# Mutating a minibinder against DNA polymerase III subunits gamma and tau

Target, from DNA polymerase III subunits gamma and tau: MEFSTREDIEAPLDRVFAALTDFDRIERQVMRRGIEVQRTDTRSEPGEGMAWTASFRFRGKPREAEVTLTEYDPPNLMVYRMVSGGLEARTRLDFVALSPSRTRIAMTIEVTAKTLSARLIVQSIKLARANVEKRFRVRMAEYAGDLETRLKRQG

Starting binder: ESDKEIKEKLAQRLRNAVEKYKRSGSKADYAAADAYFEAGHIYAGIEDVDFAEELDALDARISD

This is the structural model for those sequences.
Amino acid sequence: MEFSTREDIEAPLDRVFAALTDFDRIERQVMRRGIEVQRTDTRSEPGEGMAWTASFRFRGKPREAEVTLTEYDPPNLMVYRMVSGGLEARTRLDFVALSPSRTRIAMTIEVTAKTLSARLIVQSIKLARANVEKRFRVRMAEYAGDLETRLKRQG
Amino acid sequence: ESDKEIKEKLAQRLRNAVEKYKRSGSKADYAAADAYFEAGHIYAGIEDVDFAEELDALDARISD
């Protein structure tokens, strides 16, 4: 099961990529939403092999997801792998300079079920595929707009 | 299909799976209820607190 979107941002490629690799800010945003996030790698600089655990509640029990940055080619590419139970998601972010002041972000999420119970989850989400994809596109557009506004204020 | 219609379908799947487990007591039926609960929460995300609470209430009936 795959979802994709793209957004154009009125900002230079390097600034857009830097914002999407501001991991401290991203971690704080995620934690404000009730997800406990912790680094699990020992890298001092951004790169392939950066990893996190994310903890959330499910049926009153803590559940964990493992997230790994599996490809890192600044300023053009990031690929993440997320594993939670029998579900695996691969997120690919491509960054392309359309001009010196305009950047395209293309995002692709591929979800794979590795167990029978995970297949049941995926089949249930397929019921909602069109609405999930629309919501995903709306949220990405909102993020892109907010990022563009923030980058313009920073000059 | 509207967001309301999708939520109704996901909630109905969870409700049906919980009731099936309550009749059977089987581990397979418990796992199915668990899967529908998780799918519902994935759809709700962190933003739809009301739907998440509805799902929690439906799932809590599994222990009655």

All structures and binding changes here are predictions, not measurements.

## Step 1: Y43S

Q: The starting binder is the first reference. Its helix 2 residue Y43 lies against target A128, V132 and R135 and hydrogen-bonds with N131 and R135. My budget covers only predicted improvements in binding. Does Y43S qualify?

A: It doesn't; predicted binding goes down, and the binder has no reliable placement. Serine keeps a hydroxyl but is probably too short to replace the ring's contacts.

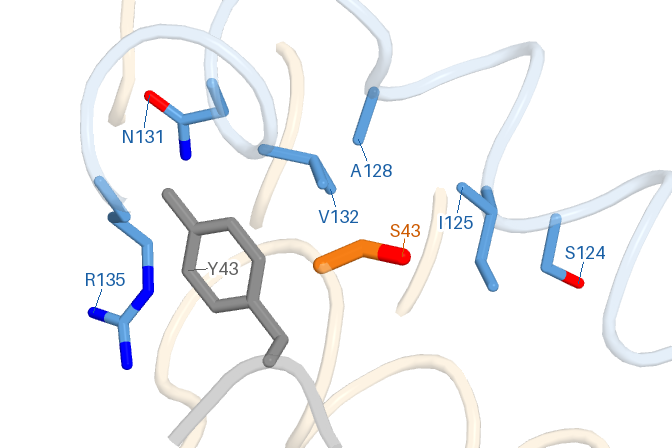
Y43S near target A128, N131, V132 and R135, with the old side chain gray, the new one orange and target residues blue. Dashes in these pictures mark polar contacts in a single prediction; the text follows the consensus of the predictions, so the two can differ.

## Step 2: A32V, D34F, I42K

Q: On binder helix 2, A32 grazes target L120, D34 forms a salt bridge with target R59, and I42 rests on target I125. Do A32V, D34F and I42K together affect binding?

A: They seem to: modelled binding weakens, and the bound arrangement is uncertain. Losing a salt bridge or placing a charge against a hydrophobic residue could explain it, but no mutation is isolated.

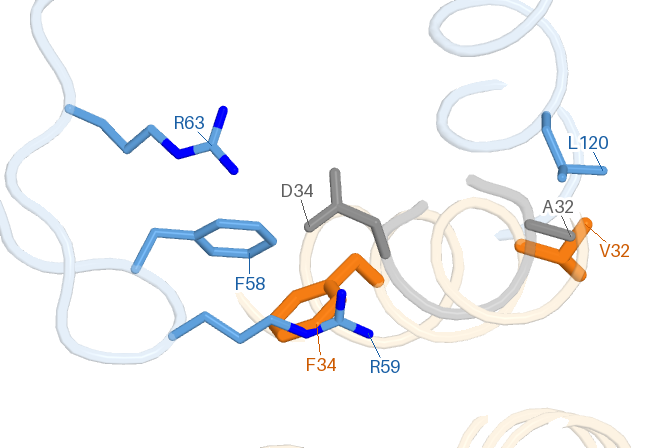
D34F and A32V, overlaid on the reference pose, near target F58, R59, R63 and L120.

## Step 3: Y36W

Q: Binder Y36, on helix 2, only brushes target L120 and S124. Is Y36W affinity-enhancing, affinity-reducing or affinity-neutral?

A: Affinity-reducing, by prediction. No dependable complex emerges. The larger indole may fit poorly here, though tyrosine's light contacts offer little explanation.

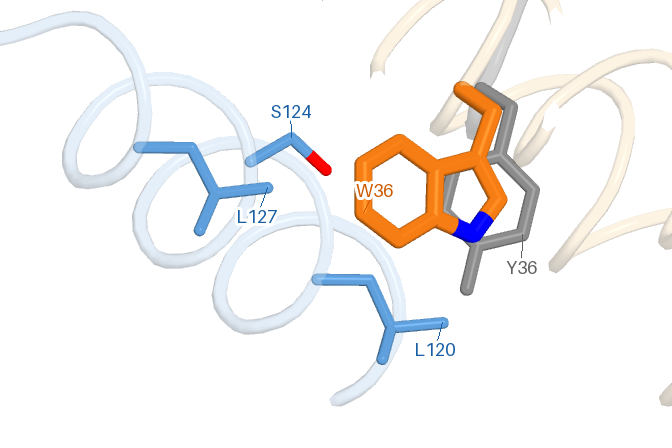
Y36W beside target L120, S124 and L127.

## Step 4: D59Y

Q: On helix 3, the binder's D59 makes a salt bridge with the target's R59. Which direction does binding move with D59Y?

A: Upward in the prediction, so this variant becomes the reference. The tyrosine makes no lasting contact with the target, leaving the gain unexplained.

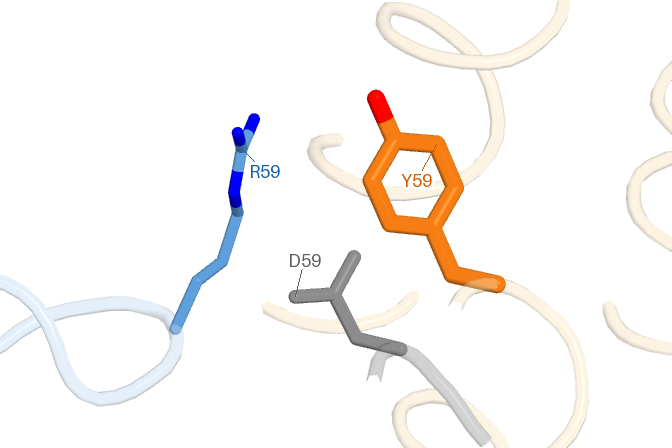
Binder mutation D59Y with target R59.

## Step 5: E47D

Q: Binder loop residue E47 pairs with the charge of target R139. Pick the word for binding after E47D: stronger or weaker?

A: Neither; predicted binding is about equal, and the reference stays. The shorter acid loses its bridge. Binder D34 switches from target R59 to K61, while binder A52 replaces F37 against target R59. The lost bridge may matter little, or these shifts may compensate.

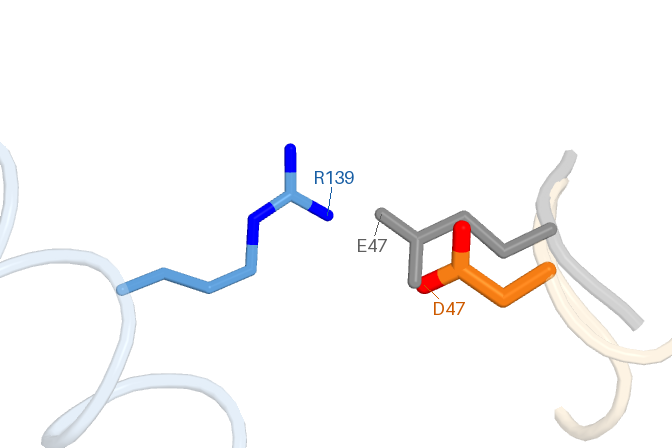
E47D with target R139.

## Step 6: I6L

Q: Binder I6, on helix 1, sits against target A128 and N131. If I pay only for better predicted binding, does I6L qualify?

A: It doesn't; computed binding falls sharply, with no trustworthy pose. Leucine matches isoleucine in size and is also hydrophobic, so the position of the branch probably matters.

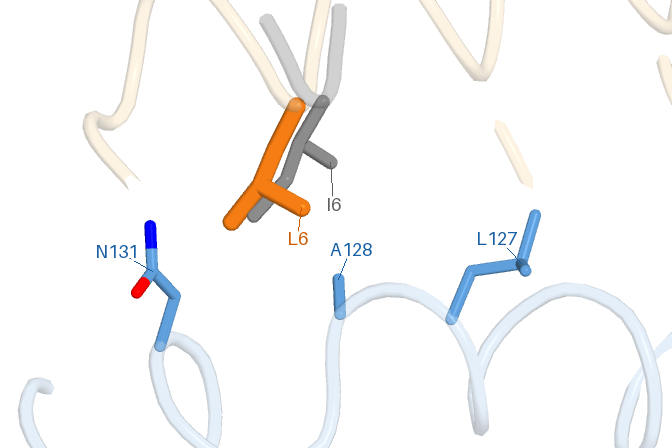
I6L near target L127, A128 and N131.

## Step 7: A35F, Y36T, Y43Q

Q: On binder helix 2, A35 meets target L120, Y36 skims target S124, and Y43 covers target A128, N131, V132 and R135, hydrogen-bonding with N131 and R135. Tell me whether combining A35F, Y36T and Y43Q affects binding.

A: It seems to: predicted binding weakens greatly, and the binder's placement is unclear. Losing the ring at 43 would fit step 1, but crowding at 35 or lost bulk at 36 could contribute.

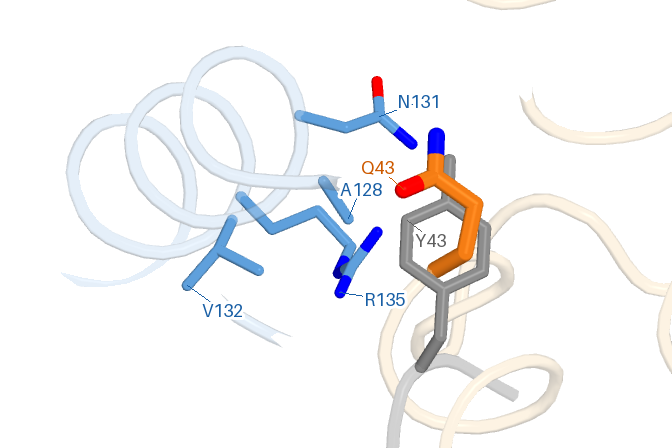
Y43Q near target A128, N131, V132 and R135.

## Step 8: I6E

Q: The reference retains I6 on helix 1, touching target A128 and N131. Categorise I6E: does it enhance affinity, reduce it or leave it alone?

A: It greatly reduces predicted affinity, and no clear binding mode remains. A charge probably suits this packing site poorly. Since leucine also loses, isoleucine's shape may be what both lack.

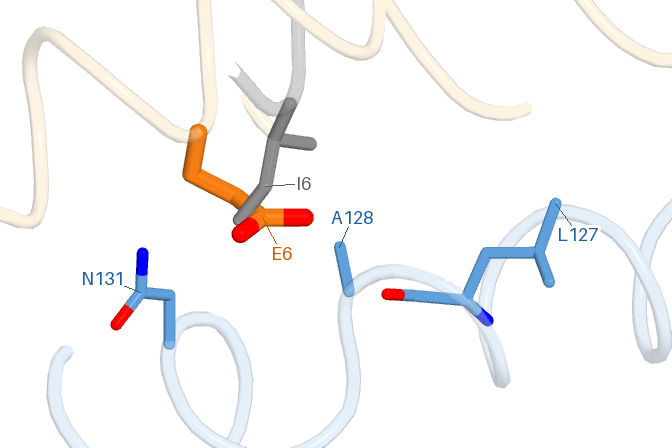
I6E near target L127, A128 and N131.

## Step 9: A39V

Q: Binder A39, on helix 2, contacts target I121 and I125. Which way does binding move with A39V?

A: Steeply downward in the model, which cannot place the binder reliably. Valine's two extra methyl groups probably hold the binder and target helices apart.

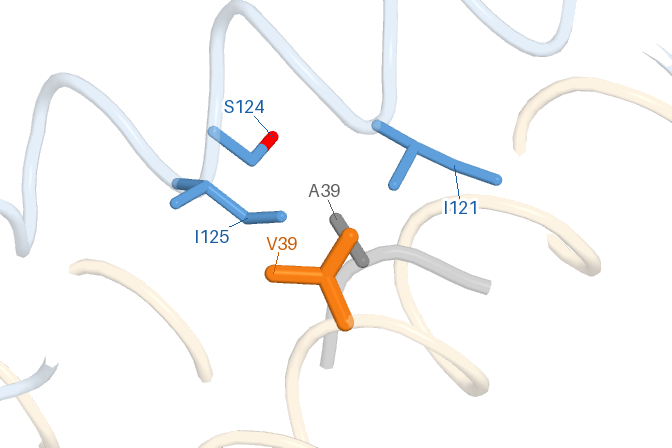
A39V facing target I121, S124 and I125.

## Step 10: F37A

Q: Binder F37, on helix 2, leans on target R59. Is binding stronger or weaker with F37A?

A: Much stronger, by prediction, and F37A joins D59Y in the reference. Alanine hardly reaches target R59. Removing the ring may let that arginine settle among nearby binder acids, and alanine also favors a helix.

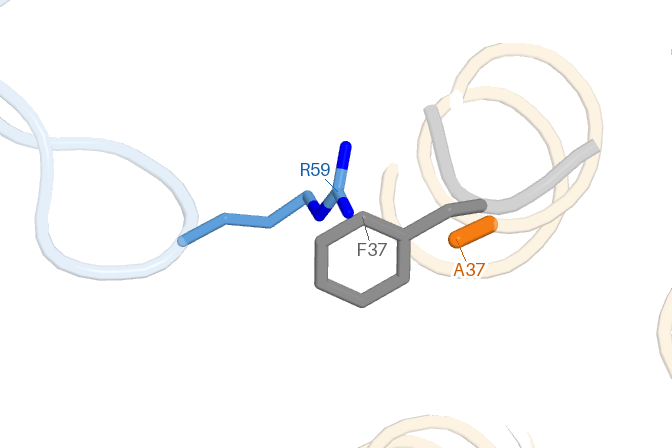
F37A beside target R59.

## Step 11: L10Y

Q: Binder L10, on helix 1, rests against target S124. Does L10Y earn a place in a budget reserved for predicted gains?

A: It doesn't; expected binding goes down. Tyrosine touches target S124, L127 and A128 and hydrogen-bonds to the S124 backbone. Binder A35 picks up target I121, while binder A39 shifts from I121 to S124. Despite its added contacts, the ring may disturb the seating of helix 2.

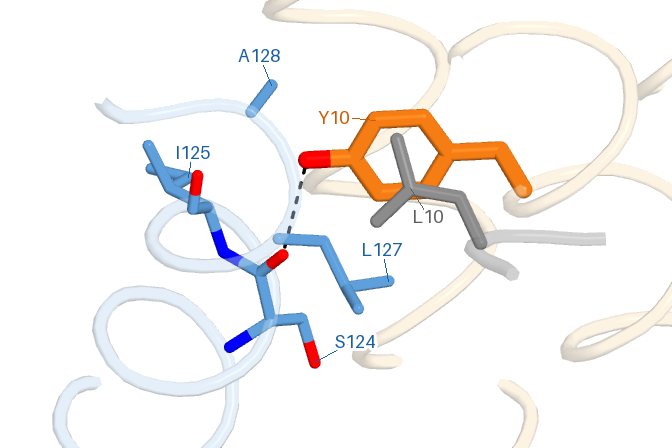
L10Y near target S124, I125, L127 and A128.

## Step 12: A39L

Q: Binder A39, on helix 2, still meets target I121 and I125. Tell me whether A39L affects binding.

A: It seems to: computed binding weakens severely, with no convincing pose. Together with valine's result, this suggests there is room for little more than a methyl group, however hydrophobic the surroundings.

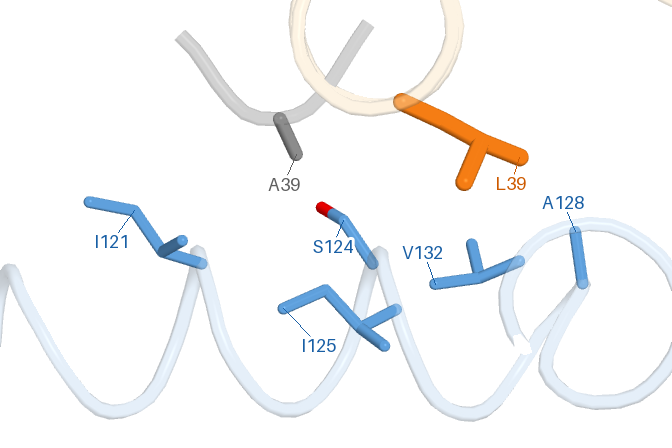
A39L facing target I121, S124, I125, A128 and V132.

## Step 13: A32I

Q: Binder A32, on helix 2, makes glancing contact with target L120. Categorise A32I: affinity-enhancing, affinity-reducing or affinity-neutral.

A: Affinity-reducing in the model. Isoleucine also only grazes target L120, so the contacts don't explain the loss. Its beta-branched side chain may suit the helix less well than alanine.

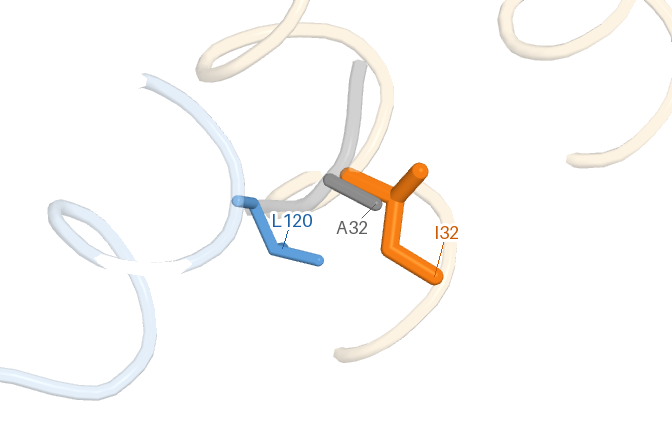
A32I beside target L120.

## Step 14: R13L, E38D, A60R

Q: Binder R13, on helix 1, lies along target L127. Binder E38, on helix 2, touches target F58 and I121 and forms salt bridges with R59 and R63. Binder A60, on helix 3, has no persistent target contact. Which direction does binding move with R13L, E38D and A60R?

A: Upward, by prediction, and all three enter the reference. Binder L13 skims target S124 and L127, binder D38 keeps glutamate's partners, and binder R60 finds no steady partner on the target. Binder A37 now rests on target R59, while binder A39 loses target I125. The shorter acid may draw helix 2 toward the target's arginines, but no single mutation can take the credit.

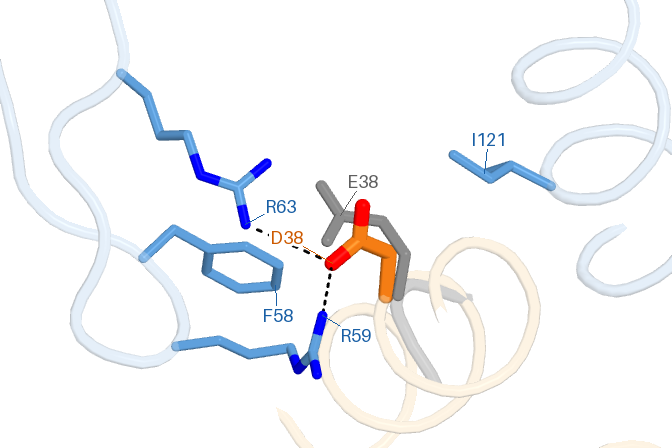
E38D among target F58, R59, R63 and I121.

## Step 15: L10F, A37Y, Y59E

Q: Binder L10 on helix 1 meets target S124. Binder A37 on helix 2 rests on target R59, which binder Y59 on helix 3 just brushes. Pick the word for binding with L10F, A37Y and Y59E: stronger or weaker?

A: Far weaker, as modelled. Binder F10 reaches target S124, I125 and A128, while binder Y37 lies against target R59 and binder E59 only grazes it. Unfavorable bulk at 37 and 10 would agree with steps 10 and 11, though the three effects cannot be separated.

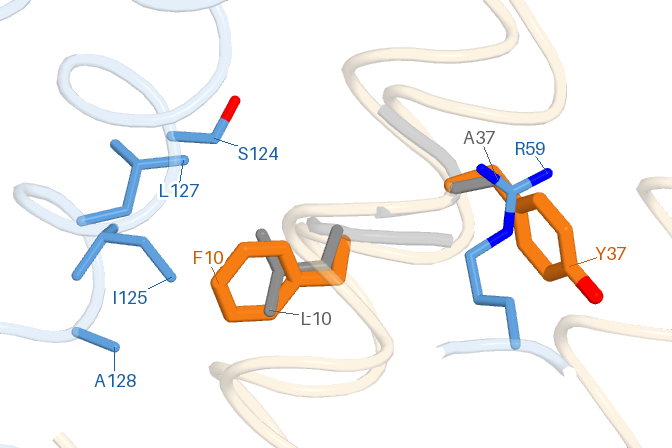
L10F and A37Y with target R59, S124, I125, L127 and A128.

## Step 16: I42L

Q: Binder I42, on helix 2, touches target F58 and I125. I can afford only predicted improvements. Does I42L qualify?

A: It doesn't; predicted binding is essentially flat, so the reference keeps I42. Leucine holds target F58 but loses I125, suggesting some tolerance in hydrophobic shape here.

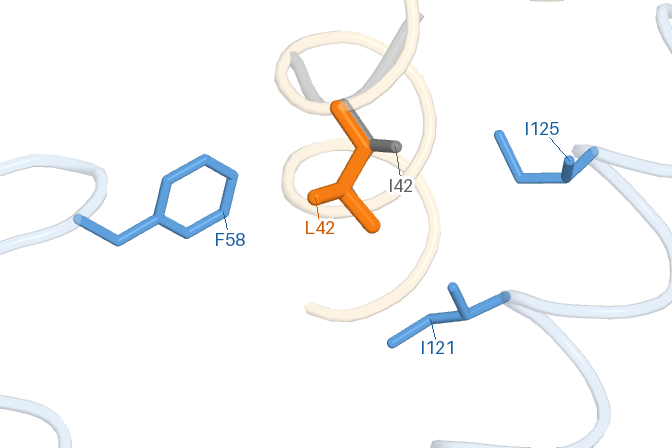
I42L near target F58, I121 and I125.

## Step 17: D3L

Q: Binder D3, on helix 1, forms a salt bridge with target R135. Does D3L affect binding?

A: It seems to: predicted binding weakens. Leucine settles against target N131, the bridge disappears, and binder Y43 loses a hydrogen bond to target R135. The aspartate may both attract that arginine and position it for the tyrosine.

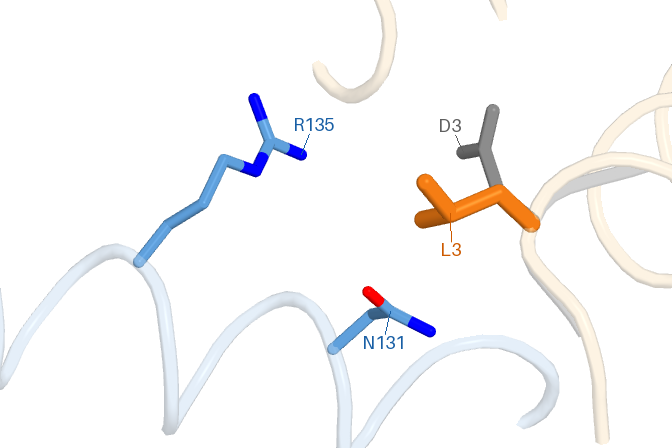
D3L near target N131 and R135.

## What the target wants from a binder

The best design carries R13L, F37A, E38D, D59Y and A60R. Its interface is confidently modelled, and it is predicted to bind far better than the start.

Final binder: ESDKEIKEKLAQLLRNAVEKYKRSGSKADYAAADAYADAGHIYAGIEDVDFAEELDALYRRISD

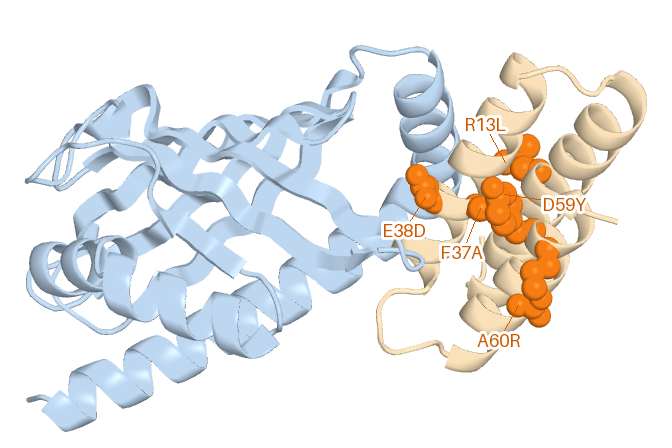
The final complex, with the target pale blue, the binder pale orange and side chains that differ from the start as orange spheres.

Along the target's helical surface, the predictions favor closely fitting side chains. Binder position 6 prefers isoleucine against target A128 and N131, and position 39 prefers alanine against target I121. Leucine at binder position 10 suits target S124, while either isoleucine or leucine at 42 can meet the target's strand residue F58.

Polar contacts flank this packing. At one end, the predictions favor binder Y43, spanning target A128, N131, V132 and R135, with binder D3 pairing with that arginine. At the other, acids at binder positions 34 and 38 meet target R59, K61 and R63, although neither is tested alone. Between these acids, alanine at 37 gives the largest predicted gain. Tyrosine is also favored over aspartate at binder position 59, for no evident contact reason.

The predictions argue against enlarging binder A32, Y36 or A39, placing aromatic rings at 10 or 37, and giving up D3, I6 or Y43. On this target, they favor a close fit over simply adding contacts.